Replacements in an antibody Fv modelled against a cytidine deaminase

The target is a cytidine deaminase from Acidobacteriota, possibly a single domain of it.

Target sequence: MRKIEALQILKNIIKKAYCPYSNFPVAALVEDNNGEYATGINVENASFGLTVCAERIAMFNFVVNGFKNPVRLFLYAPTEDFTPPCGACRQVLAEFNPDMEIILFNKEENFTSYKLSELLPQSFSGENLKGKQ

Starting Fv, numbered sequentially along each chain: VH: EVQLQESGPSLVKPSQTLSLTCSVTGDPITRNSWSWIRKFPGNKLEYMGYINFEGETDYHPSLKSRISITRDTSKNQHYLQLSSVTTEDTATYYCANAAGDYWGEGTLVTVSA VL: DIVLTQSPATLSVTPGDSVSLSCRASQSVLDFLHWYQQKSHESPRLLIKYSKTLQSGIPSRFSGSGSGTDFTLSINSVETEDFGMYFCQQNFLPPRTFGGGTKLEIK

Structure prediction before any mutation:
């Protein structure tokens, strides 16, 4: 989908984010190669280690909906700087596509993009587990 | 200093296409998103749509079937086309950057037989 | 569409008075609410961005407050050059919308 369309979807859902501790809402959209997509928002916990990031929720919803071959993540936070996925989220996304396109939006609606492999080079994968068998 | 200037006809007949040009000086148009806004008689403002850094557009839903916003980066200009105009399209038309920091002087367009 | 309701429609004051202009959104726009001034025969001028951020070249007598649905533009000690129309504008969700305006006029 176009970046304008993705951003509109993300802005519409971001008010659903549960972020009472940080006041840092994030929205995510994972898209397959056919235009099917799933979304997520961050859900915080008082124990921050139990917080679930928007991009993980989007990826889990993608799987629950039965979609295959995720190719793109769009990520939005209403901040001046771009907000890349955290390291844990990069690993979760890499399980499904280590070369996923990552598009980041900021508050001014500017964007920047990366390949996931640029953000998490040489990620741990199922290939590493095959070598141990 | 960034400056914007609208140009085009001040009178358009009903059913014709309204075409306006926004000329930008002082910065390349590829460094901004650009928008068209109109002010109706009675001081009502309407945000018509915009074109972003990559040339993607977003239009007001009521105008989507009639509006086109385009750009020419070599001329440093962006354009508004509004087809099938009626007397209800009579307004002062402004070009602006999407953030609203820079505005043209505006041009009054009257739609009349 | 997110509707922005401005009140009052007209505000008549004497130079030196302090005033507050209201803008209410039909749903939350977070802080994506901006204020414009438009004087007769001029283009709109951005005063306040993101509810509270005073723009460069705007006198410090202007200030903004609010978030979510309720927003206020304040002018301390109105000057004669401040008379004109004031519009709020949201760019949180499409279509981007303006309020109906408040006319600030001399009493």
């Amino acid at each position: 989908m176009r970046k304008i369309e993705a951003l509109q979807i993300l802005k519409n859902i971001i008010k659903k984010a549960y972020c009472p501790y940080s006041n840092f809402p994030v929205a995510a959209l994972v898209e397959d190669n056919n235009g099917e997509y799933a979304t997520g928002i961050n859900v915080e916990n008082a124990s921050f280690g139990l917080t679930v990031c928007a991009e993980r929720i989007a990826m889990f919803n993608f799987v629950v909906n039965g979609f295959k071959n995720p190719v793109r993540l769009f990520l939005y936070a209403p901040t001046e700087d771009f907000t890349p996925p955290c390291g844990a989220c990069r690993q979760v996304l890499a399980e499904f596509n280590p070369d996923m396109e990552i598009i980041l939006f900021n508050k001014e609606e500017n964007f920047t993009s990366y390949k996931l492999s640029e953000l998490l080079p040489q990620s741990f994968s199922g290939e590493n587990l095959k070598g141990k068998q | 200093e960034v400056q914007l200037q609208e140009s085009g006809p001040s009178l358009v007949k009903p059913s014709q296409t309204l075409s306006l040009t926004c000329s930008v000086t002082g910065d390349p148009i590829t460094r901004n998103s650009w928008s068209w806004i109109r002010k109706f008689p009675g001081n009502k403002l309407e945000y018509m749509g915009y074109i972003n850094f990559e040339g993607e557009t977003d239009y007001h839903p009521s105008l989507k079937s009639r509006i086109s916003i385009t750009r020419d980066t070599s001329k440093n200009q962006h354009y508004l086309q509004l087809s099938s105009v009626t007397t209800e399209d009579t307004a002062t038309y402004y070009c602006a950057n999407a953030a609203g920091d820079y505005w043209g002087e505006g041009t009054l367009v009257t739609v009349s037989a | 569409d997110i509707v922005l309701t401005q009140s009052p429609a007209t505000l008549s004051v004497t130079p030196g008075d302090s005033v507050s202009l209201s803008c209410r959104a039909s749903q939350s726009v977070l802080d994506f609410l901006h204020w414009y001034q438009q004087k007769s025969h001029e283009s709109p001028r951005l005063l306040i961005k993101y509810s509270k951020t005073l723009q460069s070249g705007i006198p410090s007598r202007f200030s903004g407050s609010g978030s979510g649905t309720d927003f206020t533009l304040s002018i301390n000690s109105v000057e004669t050059e401040d008379f004109g129309m004031y519009f709020c504008q949201q760019n949180f969700l499409p279509p981007r919308t303006f309020g109906g305006g408040t006319k600030l006029e001399i009493k």

All structures and changes in binding described here come from computation, and none has been measured.

1. The first design, heavy E56D + light Y50D, ranks far lower than the starting Fv, which remains the reference. In the reference, heavy Glu56 of CDR-H2 lies against target Arg2, Lys3 and Ile4 and hydrogen-bonds to the backbone of the last two. Light Tyr50 of CDR-L2 rests on the target loop residues Lys107 and Glu108 and hydrogen-bonds to Glu108. The variant cannot be placed reliably, so its contacts are unknown. The shorter aspartate at heavy 56 may fail to reach the backbone, while the one at light 50 would bring a negative charge near target Glu108.

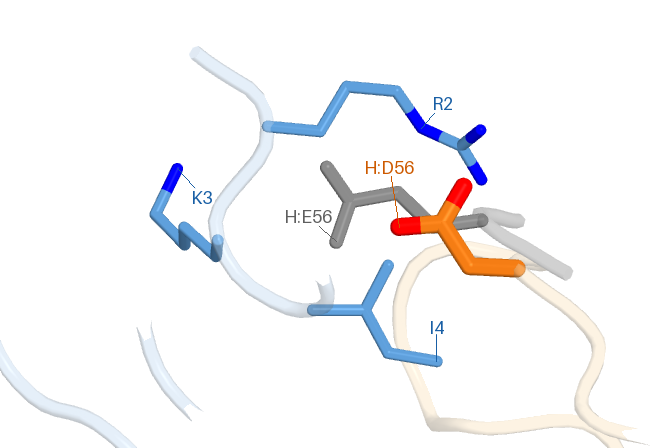
Heavy E56D beside target Arg2, Lys3 and Ile4, with the old side chain in gray, the new one in orange and target residues in blue. The close-ups each come from a single predicted structure, whose polar contacts are dashed; only those that persist from model to model count as bonds in the text.

2. Heavy E54D + light L30D is strongly disfavored by the calculation and is set aside. Heavy Glu54, also in CDR-H2, forms a salt bridge with target Lys3 and lies against both that lysine and target Phe111. Light Leu30 of CDR-L1 has no consistent contact with the target. No dependable complex emerges for the variant. Aspartate keeps the charge at heavy 54 but shortens its reach, whereas at light 30 it replaces a hydrophobic side chain that may support the loop. The two effects cannot be separated here.

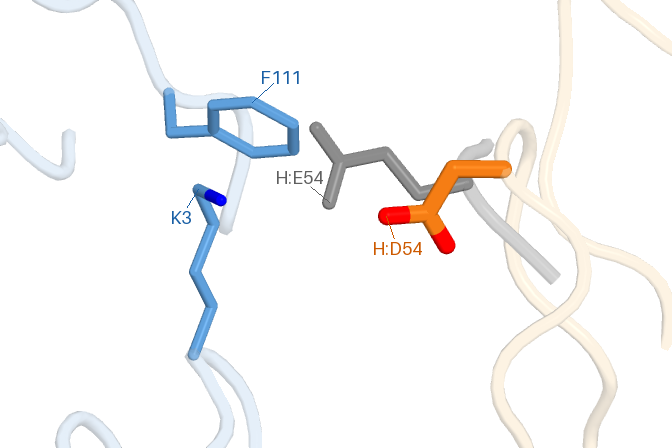
Heavy E54D near target Lys3 and Phe111, with the variant overlaid on the reference pose.

3. Heavy E54D + light R96P is expected to hurt binding severely, and the reference stands. Light Arg96 of CDR-L3 normally forms a salt bridge with target Glu109, which proline cannot do. Proline also restricts the backbone and could reshape the loop. The variant again has no reliable placement. Although this design shares heavy E54D with the previous one, each includes a drastic second replacement, so neither shows that the aspartate is responsible.

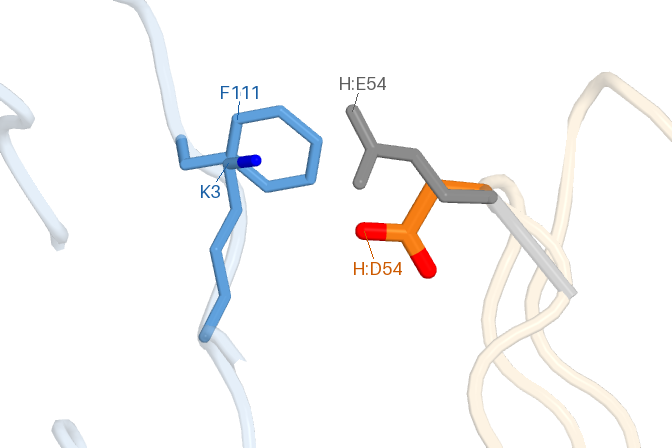
Heavy E54D with target Lys3 and Phe111, shown by superimposing the variant on the reference pose.

4. For heavy E56F + light N91S, the calculation gives a much lower rank, and neither replacement is kept. Phenylalanine is bulky and lacks the carboxylate with which heavy Glu56 can accept hydrogen bonds from the backbone of target Lys3 and Ile4. Light Asn91 of CDR-L3 bonds to target Lys11 through its own backbone, which serine could in principle preserve. The heavy replacement is therefore the likelier cause, although the modelled complex is too uncertain to confirm this.

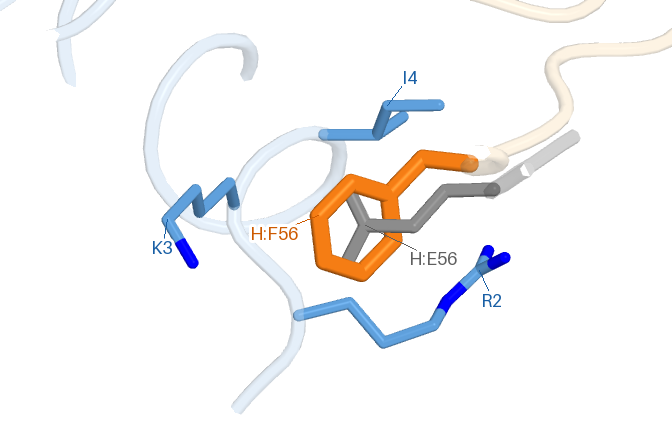
Heavy E56F near target Arg2, Lys3 and Ile4, with the variant laid over the reference pose.

5. Light F32Y + P94A is favored by the calculation and becomes the new reference. Light Phe32 of CDR-L1 sits against target Pro78 and Lys107. Tyrosine keeps these contacts and adds hydrogen bonds to target Tyr76 and the backbone of target Lys107, so a hydroxyl appears to suit the polar edge of this site. In CDR-L3, light Pro94 leans on Gln8 of a target helix, whereas alanine makes a backbone hydrogen bond to it. This is plausible because alanine has the amide hydrogen that proline lacks. Either replacement, or both, may account for the gain.

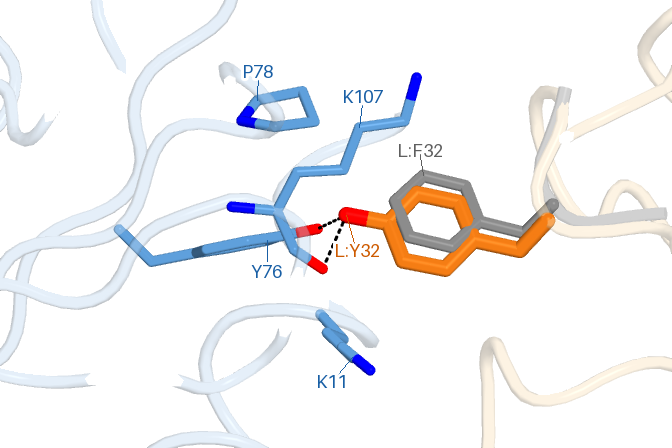
Light F32Y among target Lys11, Tyr76, Pro78 and Lys107.

6. Light L30P + Y32G is computed to be highly unfavorable and is discarded. In the reference, light Leu30 only grazes target Ile14, Lys15 and Pro78, while light Tyr32 provides the ring contacts and hydrogen bonds just described. Glycine removes that side chain entirely, and a nearby proline may distort CDR-L1. With no trustworthy model of the variant complex, both explanations remain inferences.

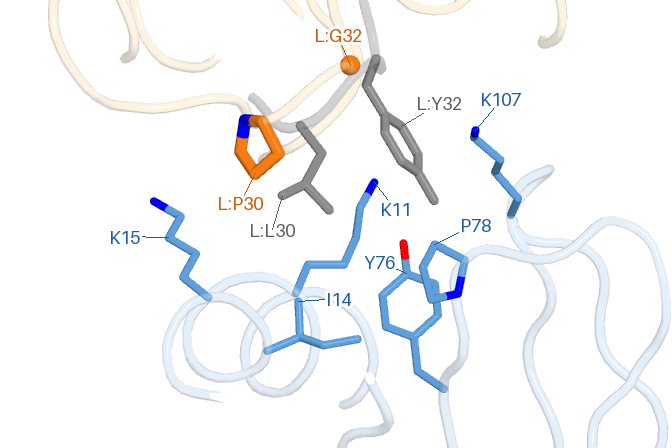
Light L30P + Y32G with target Lys11, Ile14, Lys15, Tyr76, Pro78 and Lys107.

7. Heavy E56I + light S28A ranks far below the reference, which is retained. Light Ser28 of CDR-L1 makes only a glancing contact with target Lys15. Heavy Glu56, by contrast, lies against target Arg2 and Ile4 and bonds to the backbone of target Lys3 and Ile4, which an isoleucine side chain cannot do. The variant finds no convincing position on the target. Aspartate, phenylalanine and isoleucine at heavy 56 have now all accompanied large losses, suggesting that both the length and the carboxylate of glutamate matter, although none is tested alone.

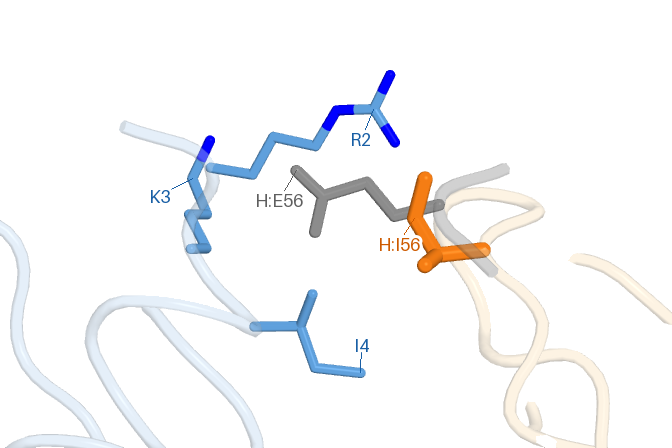
Heavy E56I beside target Arg2, Lys3 and Ile4.

8. The calculation disfavors light Y32Q + Y50D, leaving the reference unchanged. Glutamine at light 32 keeps the hydrogen bond to target Tyr76 and the contact with Lys107, but loses the contact with Pro78 and the bond to the Lys107 backbone. Light Asp50 still touches target Lys107 and forms a salt bridge with it. However, it gives up the tyrosine's contact with target Glu108 and places its charge close to both Glu80 and Glu108. Elsewhere, heavy Tyr50 gains a hydrogen bond to target Glu109. The lost ring contacts and the charge repulsion probably outweigh these gains.

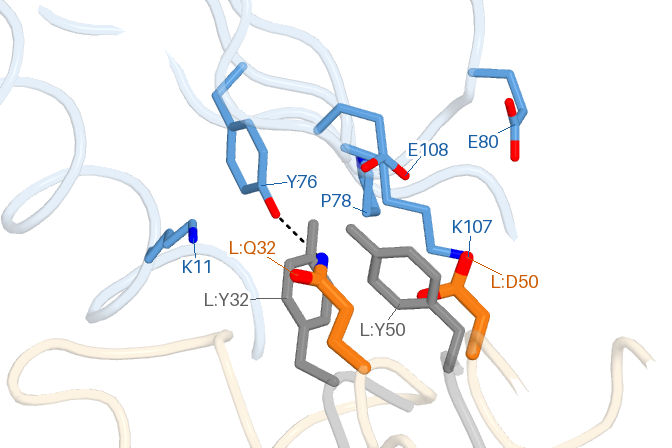
Light Y32Q + Y50D with target Lys11, Tyr76, Pro78, Glu80, Lys107 and Glu108.

9. Heavy N52D + F53Y, both in CDR-H2, is expected to hurt and is not carried forward. Heavy 52 brushes target Ile4 as either asparagine or aspartate, while the ring at heavy 53 moves from target Asn110 to Phe111. Their neighbors change more. Heavy Glu54 no longer lies against target Lys3, and heavy Glu56 loses its hydrogen bonds to the backbone of target Lys3 and Ile4. The added charge or the larger ring may shift the loop away from these partners.

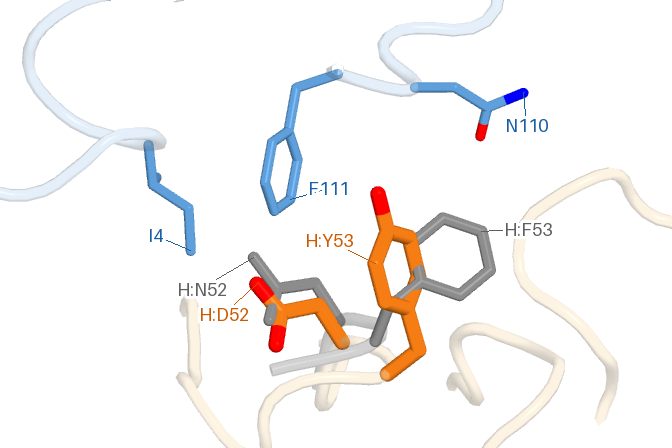
Heavy N52D + F53Y near target Ile4, Asn110 and Phe111.

10. Heavy F53K + E54D ranks higher and is adopted as the reference. Where heavy Phe53 simply rests against target Asn110, lysine hydrogen-bonds to it, a reasonable match for a polar amide. Heavy Asp54 keeps the salt bridge with target Lys3 and the contact with Phe111, although it no longer lies closely along the lysine. A positive charge at heavy 53 may also balance this acidic loop. Neither replacement can be credited alone, but aspartate is evidently tolerated at heavy 54 in this setting. The losses in designs 2 and 3 may thus reflect their light-chain replacements or the different neighbor at heavy 53.

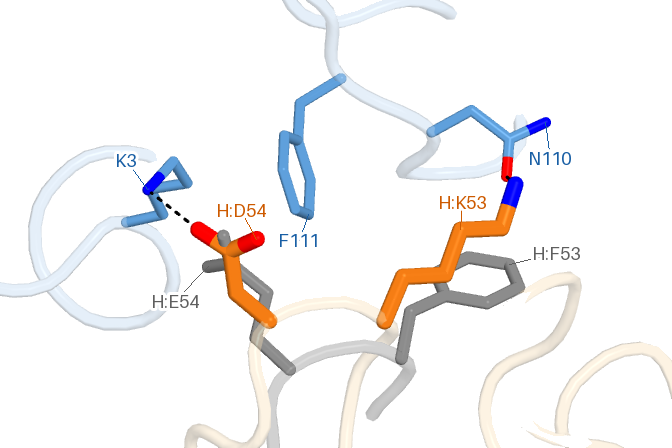
Heavy F53K + E54D with target Lys3, Asn110 and Phe111.

11. Light N91S + R96K ranks about level with the reference, which stays in place. Light Ser91 preserves the backbone hydrogen bond to target Lys11, and light Lys96 preserves the salt bridge with target Glu109. Light Phe92 also picks up a contact with target Lys15, without an evident overall benefit. These conservative replacements appear to do the same jobs as the originals, which supports heavy E56F as the main problem in design 4.

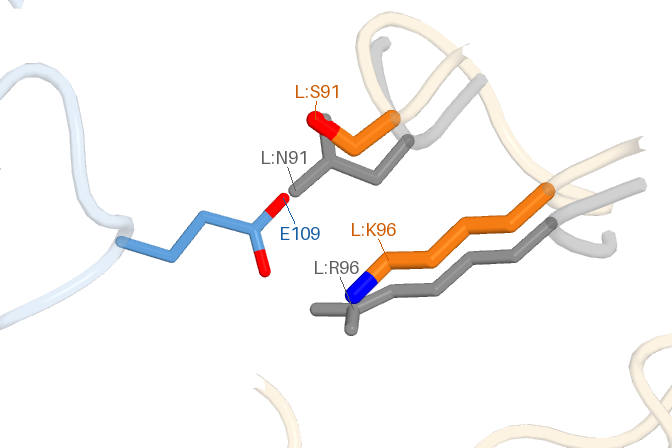
Light N91S + R96K, drawn with target Glu109.

12. Heavy N52D + light R96K is computed to be unfavorable and is dropped. Light Lys96 again pairs with target Glu109. Heavy Asn52 lightly touches target Ile4 and Phe111, and the aspartate just as lightly touches target Lys3 and Phe111. Heavy Glu56 gains a salt bridge with target Lys3, but loses its close fit against Arg2 and Lys3 and its bond to the Ile4 backbone. Because light R96K appears tolerated in design 11, the likelier cause is heavy Asp52, perhaps through crowding of negative charge in CDR-H2.

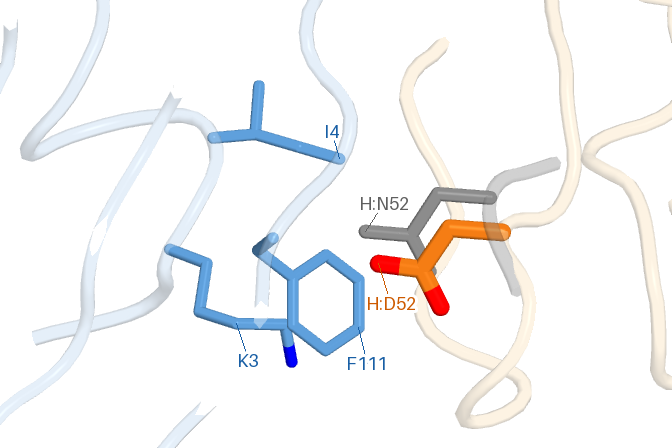
Heavy N52D near target Lys3, Ile4 and Phe111.

13. Heavy N52D + A98L ranks lower, so the reference holds. Heavy Ala98 of CDR-H3 has no persistent target contact, and leucine only just reaches target Glu109. Heavy Asp52 now touches target Phe111 and, along with heavy Glu56, forms a salt bridge with target Lys3, while light Tyr32 gains contact with target Lys11. Heavy Lys53 trades its hydrogen bond to target Asn110 for one to the Phe111 backbone. Heavy Tyr50 loses contact with target Ile4, and heavy Glu56 no longer fits closely against Lys3. The added salt bridges apparently do not compensate for this rearrangement.

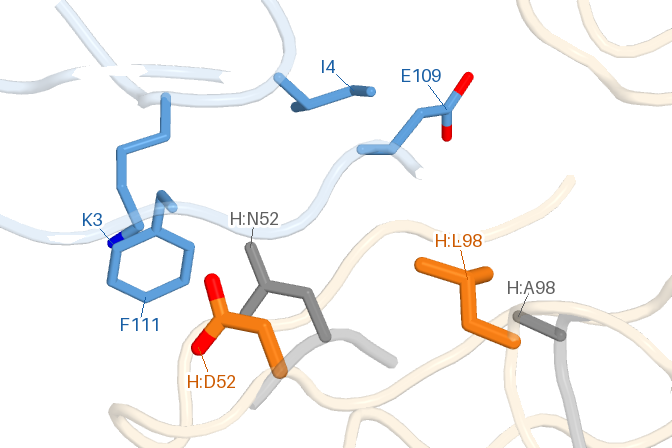
Heavy N52D + A98L with target Lys3, Ile4, Glu109 and Phe111.

14. Heavy N52D + D58Y is disfavored by the calculation and is not kept. Tyrosine at heavy 58, in CDR-H2, lies against target Ile4 as the aspartate does. Heavy Asp52 and Glu56 again form salt bridges with target Lys3, and light Leu93 gains contact with target Gln8. However, heavy Tyr50 leaves target Ile4, and heavy Glu56 loses its contact with target Arg2 and its bond to the Lys3 backbone. Every design containing heavy N52D ranks lower and alters the contacts of heavy Glu56, which implicates this replacement even though it is never made alone.

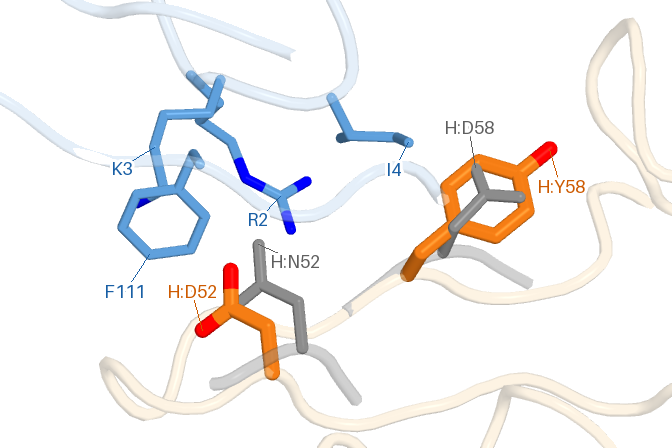
Heavy N52D + D58Y with target Arg2, Lys3, Ile4 and Phe111.

The best design overall is design 10, which carries heavy F53K + E54D and light F32Y + P94A. It ranks far higher than the starting Fv, and its interface is predicted with moderate confidence.

Final Fv: VH: EVQLQESGPSLVKPSQTLSLTCSVTGDPITRNSWSWIRKFPGNKLEYMGYINKDGETDYHPSLKSRISITRDTSKNQHYLQLSSVTTEDTATYYCANAAGDYWGEGTLVTVSA VL: DIVLTQSPATLSVTPGDSVSLSCRASQSVLDYLHWYQQKSHESPRLLIKYSKTLQSGIPSRFSGSGSGTDFTLSINSVETEDFGMYFCQQNFLAPRTFGGGTKLEIK

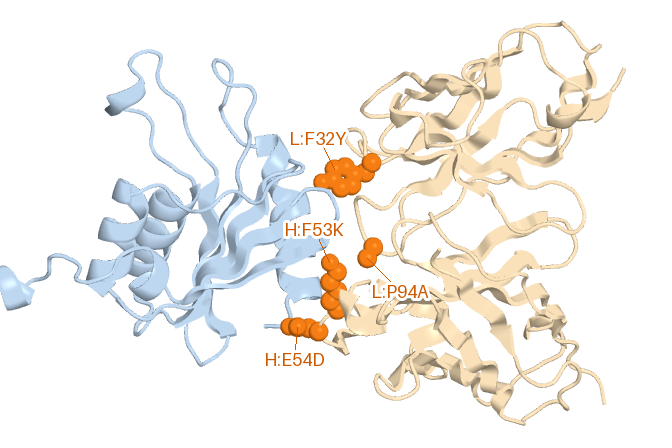
The final complex, with the target in pale blue, the Fv in pale orange and side chains that differ from the start as orange spheres.

Against target Arg2 to Ile4, the predictions favor glutamate at heavy 56 bonding to the target backbone, supported by heavy Tyr50, Thr57 and Asp58. Beside it, they favor lysine at heavy 53 facing target Asn110, together with aspartate at heavy 54 facing target Lys3, while heavy 52 remains a neutral asparagine. Around target Tyr76, Pro78, Lys107 and Glu108, they favor tyrosines at light 32 and 50, which offer both rings and hydrogen bonds, with light Asp31 pairing with Lys107.

CDR-L3 meets the target helix through backbone bonds from light 91, 92 and 94 and the nonpolar side chains of light Phe92 and Leu93. Here the predictions favor alanine at light 94, tested only alongside light Tyr32, and accept arginine or lysine at light 96 opposite target Glu109. They weigh against replacing heavy Glu56, removing the light-chain tyrosine rings, or placing aspartate at heavy 52 or light 50, even where it makes a new salt bridge. Less certainly, they also disfavor proline at light 96 and proline or aspartate at light 30.